Design review of a nanobody against archaeal ribonuclease P protein component 2

Target, ribonuclease P protein component 2: MKPMLPTLKEKKRYIVFEIISDEKISSILAKKTISDDCLKFLGELGVSRSGLMIISDQFKDNIGIVKANNKYVDEVKTALSLIKKIDNKKVIVNTIGVSGTLKKAKIKFIEKMEAK

Starting nanobody, numbered sequentially along the chain: QVQLVESGGGSVQAGGSLRLSCAASGKIFGFSAVGWFRQAPGKEREGVAALRTPGGTTYYADSVKGRFTVSLDNAKNTVYLQMNSLKPEDTALYYCAARHGYTPNLLSVEAYYYWGQGTQVTVSA

Folding the sequences together gives this model.
Amino acid sequence: MKPMLPTLKEKKRYIVFEIISDEKISSILAKKTISDDCLKFLGELGVSRSGLMIISDQFKDNIGIVKANNKYVDEVKTALSLIKKIDNKKVIVNTIGVSGTLKKAKIKFIEKMEAK
Amino acid sequence: QVQLVESGGGSVQAGGSLRLSCAASGKIFGFSAVGWFRQAPGKEREGVAALRTPGGTTYYADSVKGRFTVSLDNAKNTVYLQMNSLKPEDTALYYCAARHGYTPNLLSVEAYYYWGQGTQVTVSA
Repeated sequence: MKPMLPTLKEKKRYIVFEIISDEKISSILAKKTISDDCLKFLGELGVSRSGLMIISDQFKDNIGIVKANNKYVDEVKTALSLIKKIDNKKVIVNTIGVSGTLKKAKIKFIEKMEAK
Repeated sequence: QVQLVESGGGSVQAGGSLRLSCAASGKIFGFSAVGWFRQAPGKEREGVAALRTPGGTTYYADSVKGRFTVSLDNAKNTVYLQMNSLKPEDTALYYCAARHGYTPNLLSVEAYYYWGQGTQVTVSA
């Protein structure tokens, strides 16, 4: 008999982040750097447990969203904050806010900044 | 909720200096850029000076270049505007503003989302 997985009811959180830089960062470069550095800081087990997923189609003007299990939000925010360079240029990765749905993340933290 | 609070305004004679401060009730270093704006009576609000928080790259309106200096003190969570060689045409209500994300145009009013209440600067002849 297979045991039930304890994570069947885990809630997801959407972490809105920005890459503070003198330059506009492409979605491809942001995804690669976040993936590589979060794997380095969290390890393979940490990435797996957190369910970390970069929502690449929401990355615009250095603002993006990652999805993670609610129990690992603080660890993911910490890993993001440890990113210090992209393409050998100094950056700061900052968490703008956290919400329980993608829709709320966009309304609360992104749409007011897309003023057009 | 983050609020921006300006201070350091006042009255000076032409040729004088003032230093404005902008402090946040939250984390000002968590913004990607901070700018100073001004609005003279009967005129539209205009960009004066701005900086990007990483690396400290600064931008100035032509009318203040060489006279005003914007700077950031991360330890004090404060952005400054040093205003030297003040002229009567610098008389205005001065605002601090902040934003997240990237834009190439940091002196545009439309680029900023968070605003202070302003501090009055009056320069007499």

All structures, and every verdict on whether a swap helped binding, were computed rather than measured.

Thr57Gly with Tyr102Ala, both in the nanobody, was expected to weaken binding greatly. In CDR3, Tyr102 had rested against the target's Glu23, Lys24, Asp61 and Asn62 and shared a backbone hydrogen bond with Asp61, while Thr57 in CDR2 had only grazed the target's Asp22. The variant had no reliable pose. Losing the broad ring was a plausible cause, though the swaps were not separated.

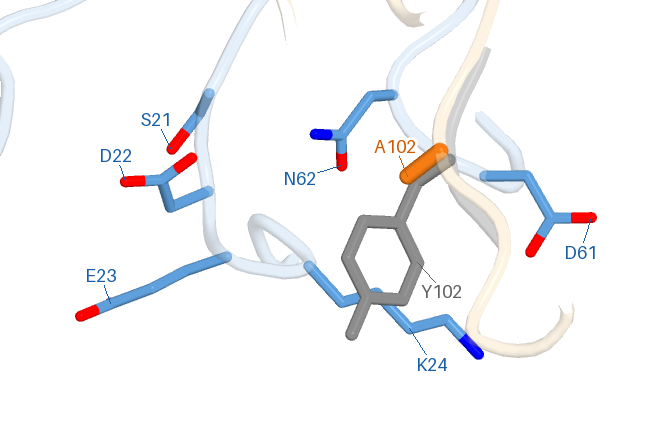
Tyr102Ala, overlaid on the earlier pose near the target's Glu23, Lys24, Asp61 and Asn62, with the old side chain gray, the new one orange and target residues blue. Here and below, any dashes link polar atoms that lie close in one sampled model; the text goes by what most predictions agree on, which may be fewer bonds.

The variant combining Thr57Gly and His100Ser was predicted to bind far less tightly than the starting design. His100, in CDR3, had hydrogen-bonded to the target's Glu18 and lain against its Ile96 and Met113. Serine may have been too short to span that patch, but no dependable pose emerged, and Thr57Gly could have contributed to both losses.

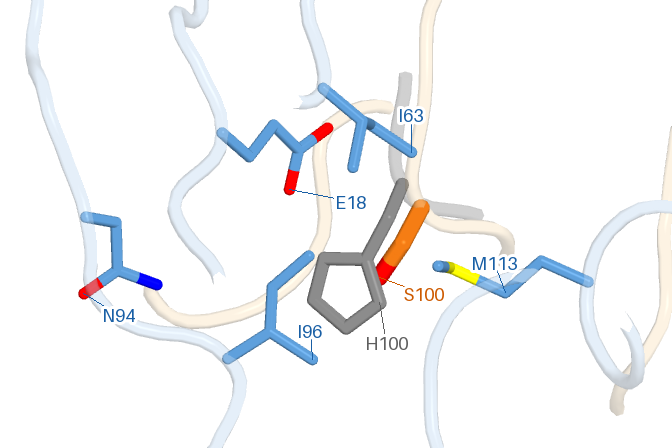
His100Ser near the target's Glu18, Ile96 and Met113.

With Arg52Ala, predicted affinity was much lower. This CDR2 arginine had leaned on the target's Asp22, and without it the complex could not be modelled with confidence. Alanine presumably left too little side chain to cover the aspartate.

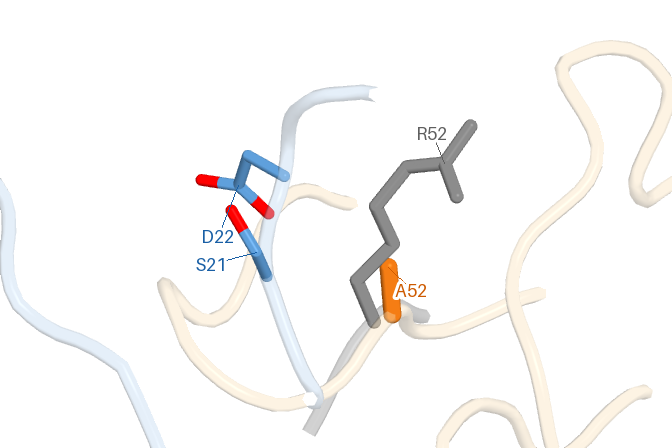
Arg52Ala, overlaid on the earlier pose beside the target's Ser21 and Asp22.

Ser32Asn together with Arg52Pro was expected to weaken binding sharply. Ser32, in CDR1, had sat against the target's Ile20, and the variant's placement was uncertain. Proline, like alanine, lacked arginine's reach toward Asp22, which might have sufficed to explain the loss.

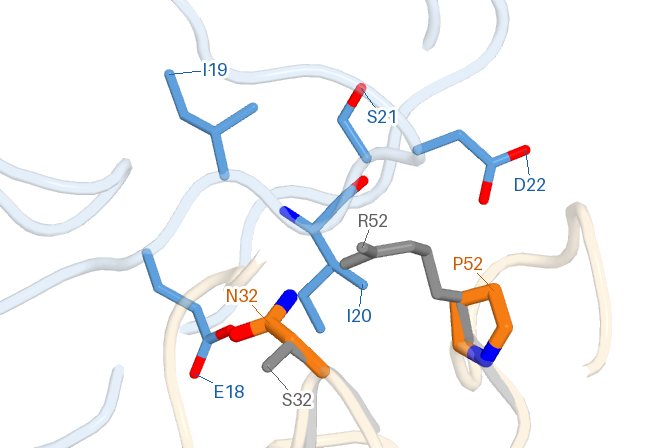
Ser32Asn and Arg52Pro, overlaid on the earlier pose near the target's Ile20 and Asp22.

The variant carrying His100Leu and Tyr113Trp was modelled as binding far less tightly than the starting design. Leucine could not form histidine's hydrogen bond to the target's Glu18, and tryptophan added bulk where the nanobody's Tyr113, in CDR3, had met the target's Met113. With no trustworthy pose, either swap could have been responsible.

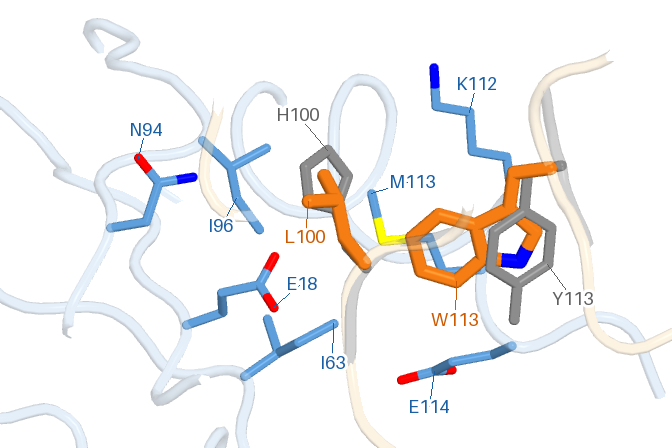
His100Leu and Tyr113Trp, overlaid on the earlier pose near the target's Glu18, Ile96 and Met113.

For Gly30Arg with Arg52Trp, computed affinity was higher, and this became the best design so far. In CDR1, Arg30 kept glycine's backbone hydrogen bond to the target's Asn94 and added packing against that residue. Trp52 lay against Asp22 as arginine had, suggesting that a large contact surface mattered more there than positive charge. Both swaps were carried forward, with their separate contributions unknown.

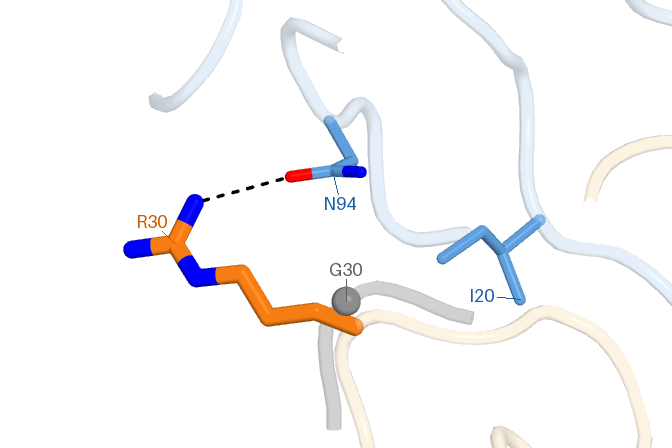
Gly30Arg near the target's Ile20 and Asn94.

Tyr113Met was expected to leave binding about as it was, and was not kept. The new methionine touched the target's Met113 just as tyrosine had, so this contact apparently needed neither an aromatic ring nor a hydroxyl.

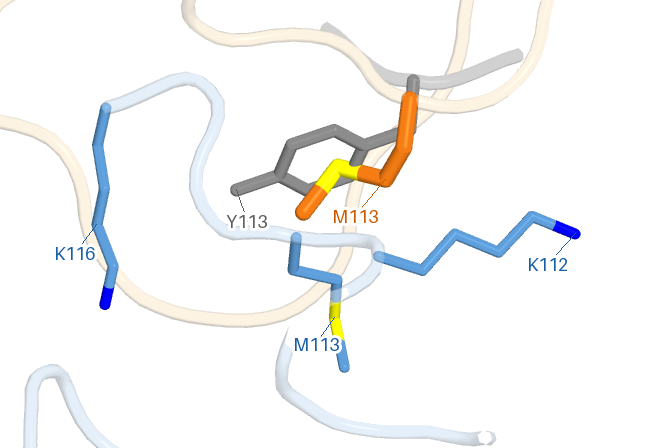
Tyr113Met near the target's Lys112, Met113 and Lys116.

The Phe31Pro variant was predicted to bind far less tightly than the best design so far. Phe31 had only brushed the target's Ile20, so direct contacts did not explain the loss of a reliable pose. The ring may have supported the shape of CDR1, which proline could also have distorted.

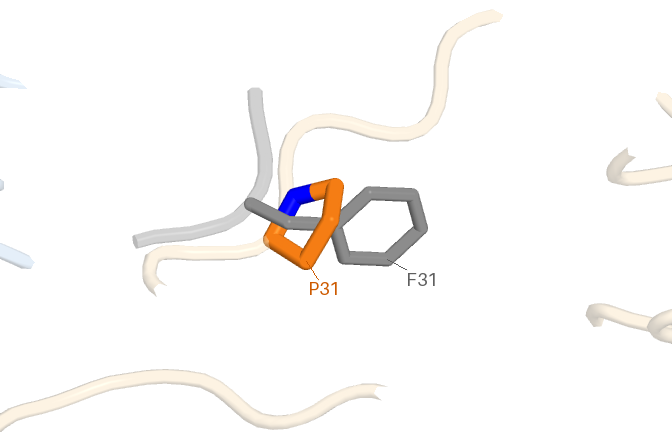
Phe31Pro, with no target residue close enough to be drawn.

Predicted affinity fell steeply with Trp52Asp. A broad ring against the target's Asp22 gave way to a short, negatively charged side chain, and no convincing pose remained. Lost coverage, perhaps worsened by repulsion between the aspartates, was the likely reason.

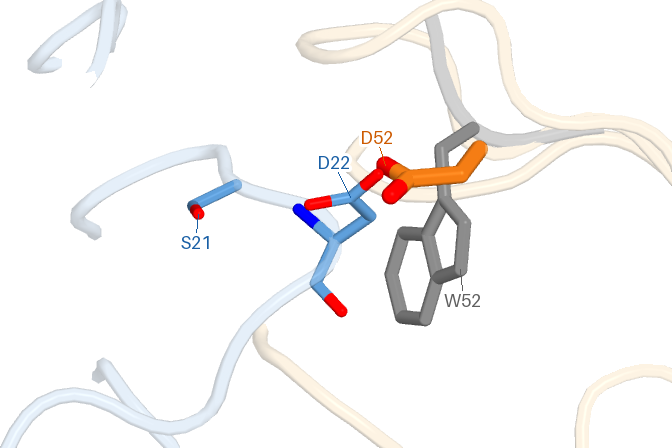
Trp52Asp, overlaid on the earlier pose beside the target's Ser21 and Asp22.

Pro54Leu was expected to improve binding greatly, and gave the new best design so far. The CDR2 proline had touched the target's Ile20 and Ser21. Leucine gave up Ser21 but kept Ile20 and reached Lys90, Val91 and Ile92. Its longer, branched side chain probably buried more of this largely hydrophobic patch.

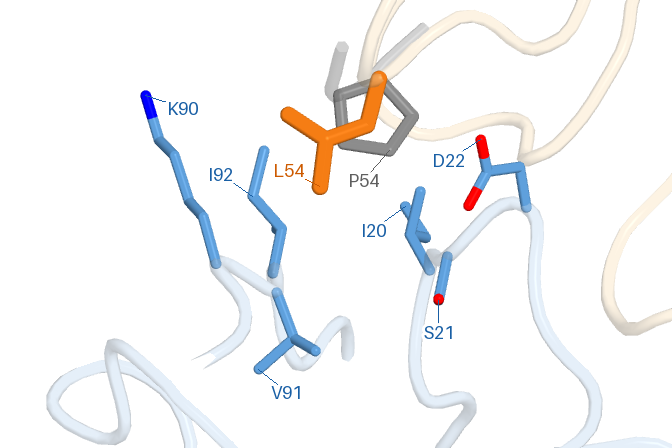
Pro54Leu among the target's Ile20, Ser21, Lys90, Val91 and Ile92.

The His100Tyr variant was modelled as binding about as tightly as the best design so far, so histidine stayed. Tyrosine still lay against the target's Glu18 and Ile96, but lost the hydrogen bond to Glu18 and the contact with Met113. That hydrogen bond therefore seemed dispensable when another aromatic ring filled the site.

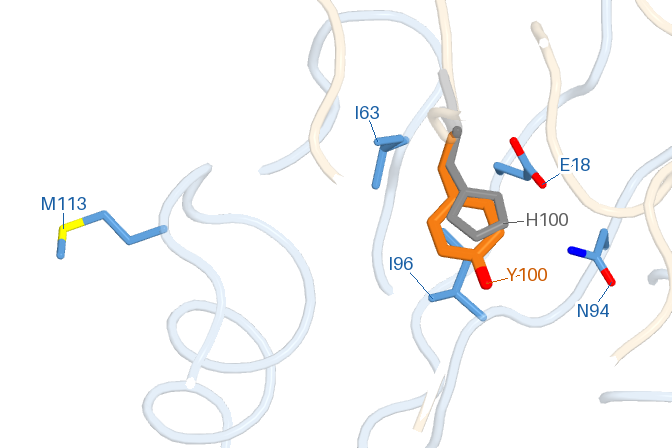
His100Tyr near the target's Glu18, Ile96 and Met113.

With Tyr113Pro, computed affinity was higher, and the swap was carried forward. Proline kept the contact with the target's Met113 and added Lys112, while the nanobody's neighboring Tyr114 gained packing against both. The compact, rigid residue may have helped this end of CDR3 settle against the target's helix.

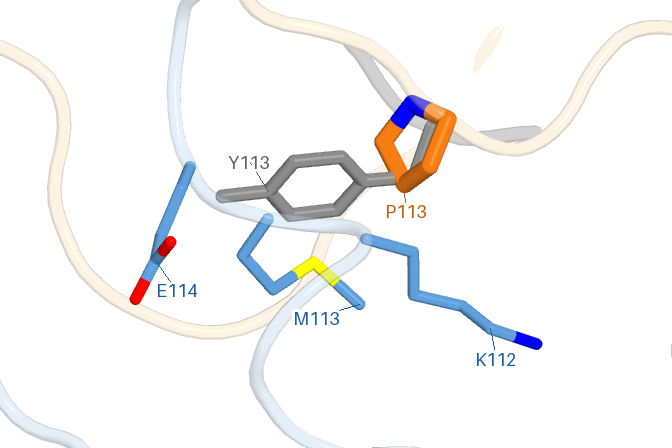
Tyr113Pro near the target's Lys112, Met113 and Glu114.

His100Lys with Pro113Trp was expected to weaken binding greatly. Lys100 formed a salt bridge with the target's Glu18 and still touched Ile96, but lost Met113. Trp113 kept the target's Met113 and traded Lys112 for Ile63. Farther away, the nanobody lost Arg30's backbone hydrogen bond to Asn94, Ser32's contact with Ile20 and a hydrogen bond that Thr57 had by then formed with Asp22. The pair seemed to have shifted the whole interface, at a cost the salt bridge did not repay.

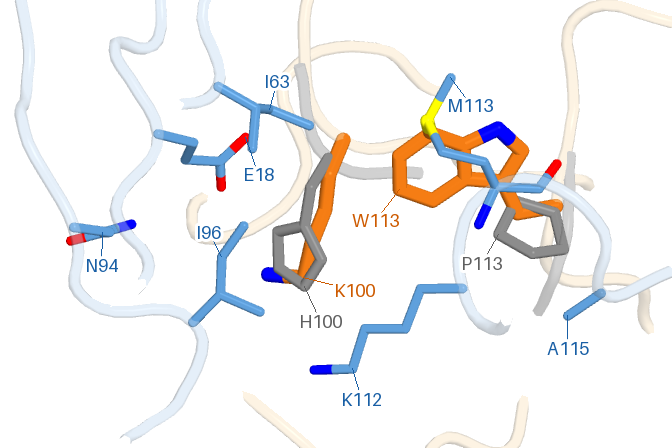
His100Lys and Pro113Trp near the target's Glu18, Ile63, Ile96, Lys112 and Met113.

The Phe31Lys variant was predicted to bind far less tightly than the best design so far, and could not be placed reliably. Phe31 had made only glancing contact with the target's Glu18 and Ile20. Since a flexible, charged residue fared as poorly as proline, the phenylalanine's role was probably structural.

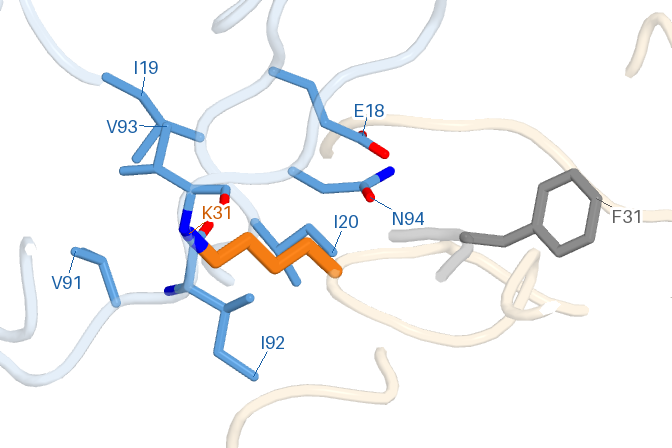
Phe31Lys, overlaid on the earlier pose near the target's Glu18 and Ile20.

For Ser32Tyr with Thr57Arg, predicted affinity was much lower. Tyr32 stayed against the target's Ile20 and added a hydrogen bond to the backbone of Ser21. The nanobody's Arg30 also regained packing on Asn94, and its Arg99 gained a hydrogen bond to the backbone of the target's Met113. Arg57, however, hardly reached Asp22 despite its opposite charge, forfeiting threonine's hydrogen bond. That loss or crowding by tyrosine may have outweighed the gains, but the contacts did not settle it.

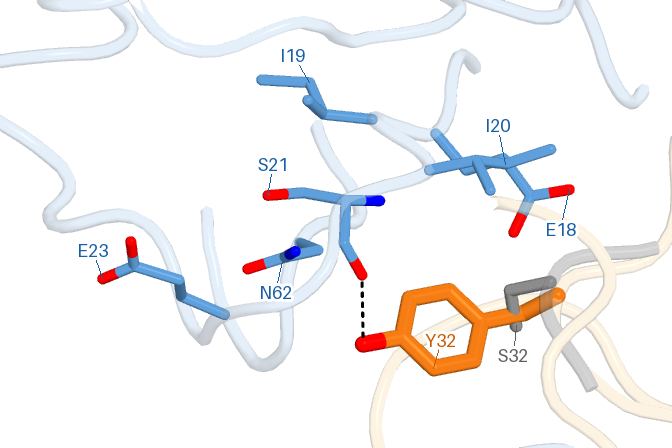
Ser32Tyr near the target's Glu18, Ile20 and Ser21.

Leu54Val with Arg99Gly was expected to weaken binding severely, and yielded no dependable pose. Valine may have fallen short of the target's Lys90, Val91 and Ile92, while glycine removed a side chain that had rested on its Met113 and could have loosened CDR3. Neither swap was tested alone.

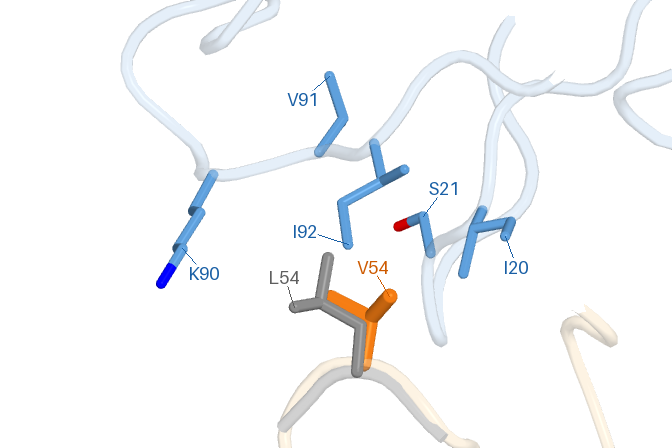
Leu54Val, overlaid on the earlier pose near the target's Ile20, Lys90, Val91 and Ile92.

The best design overall carried Gly30Arg, Arg52Trp, Pro54Leu and Tyr113Pro. It was predicted to bind far better than the starting nanobody, with a confidently modelled interface.

Its sequence: QVQLVESGGGSVQAGGSLRLSCAASGKIFRFSAVGWFRQAPGKEREGVAALWTLGGTTYYADSVKGRFTVSLDNAKNTVYLQMNSLKPEDTALYYCAARHGYTPNLLSVEAYPYWGQGTQVTVSA

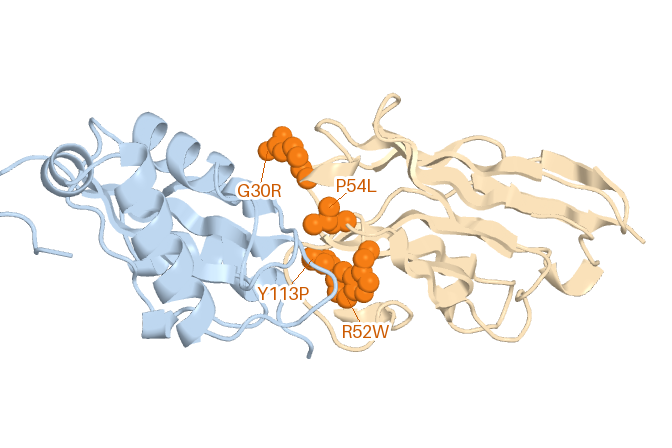
The whole final complex, with the target pale blue, the nanobody pale orange and side chains that differ from the start as orange spheres.

The predictions favored shape and coverage over added charge pairs. The clearest gains came from leucine at nanobody position 54, against the target's Ile20 and Lys90 to Ile92, and proline at 113, against the target's Lys112 and Met113 alongside the nanobody's Tyr114. Position 52 needed a large side chain over the target's Asp22, with tryptophan adopted together with Arg30, whose backbone bonded to Asn94. Position 100 suited an aromatic ring, histidine or tyrosine, over Glu18 and Ile96, and position 31 favored phenylalanine despite its slight contact. The nanobody's Ser32, Thr57, Arg99 and Tyr102 also carried the interface and appeared worth keeping, although each was changed only in pairs.

The predictions argued against alanine or aspartate at nanobody position 52, and proline or lysine at 31. Less certainly, because the evidence came from paired swaps, they disfavored proline at 52, larger residues at 32, valine at 54, nonaromatic residues at 100 and tryptophan at 113.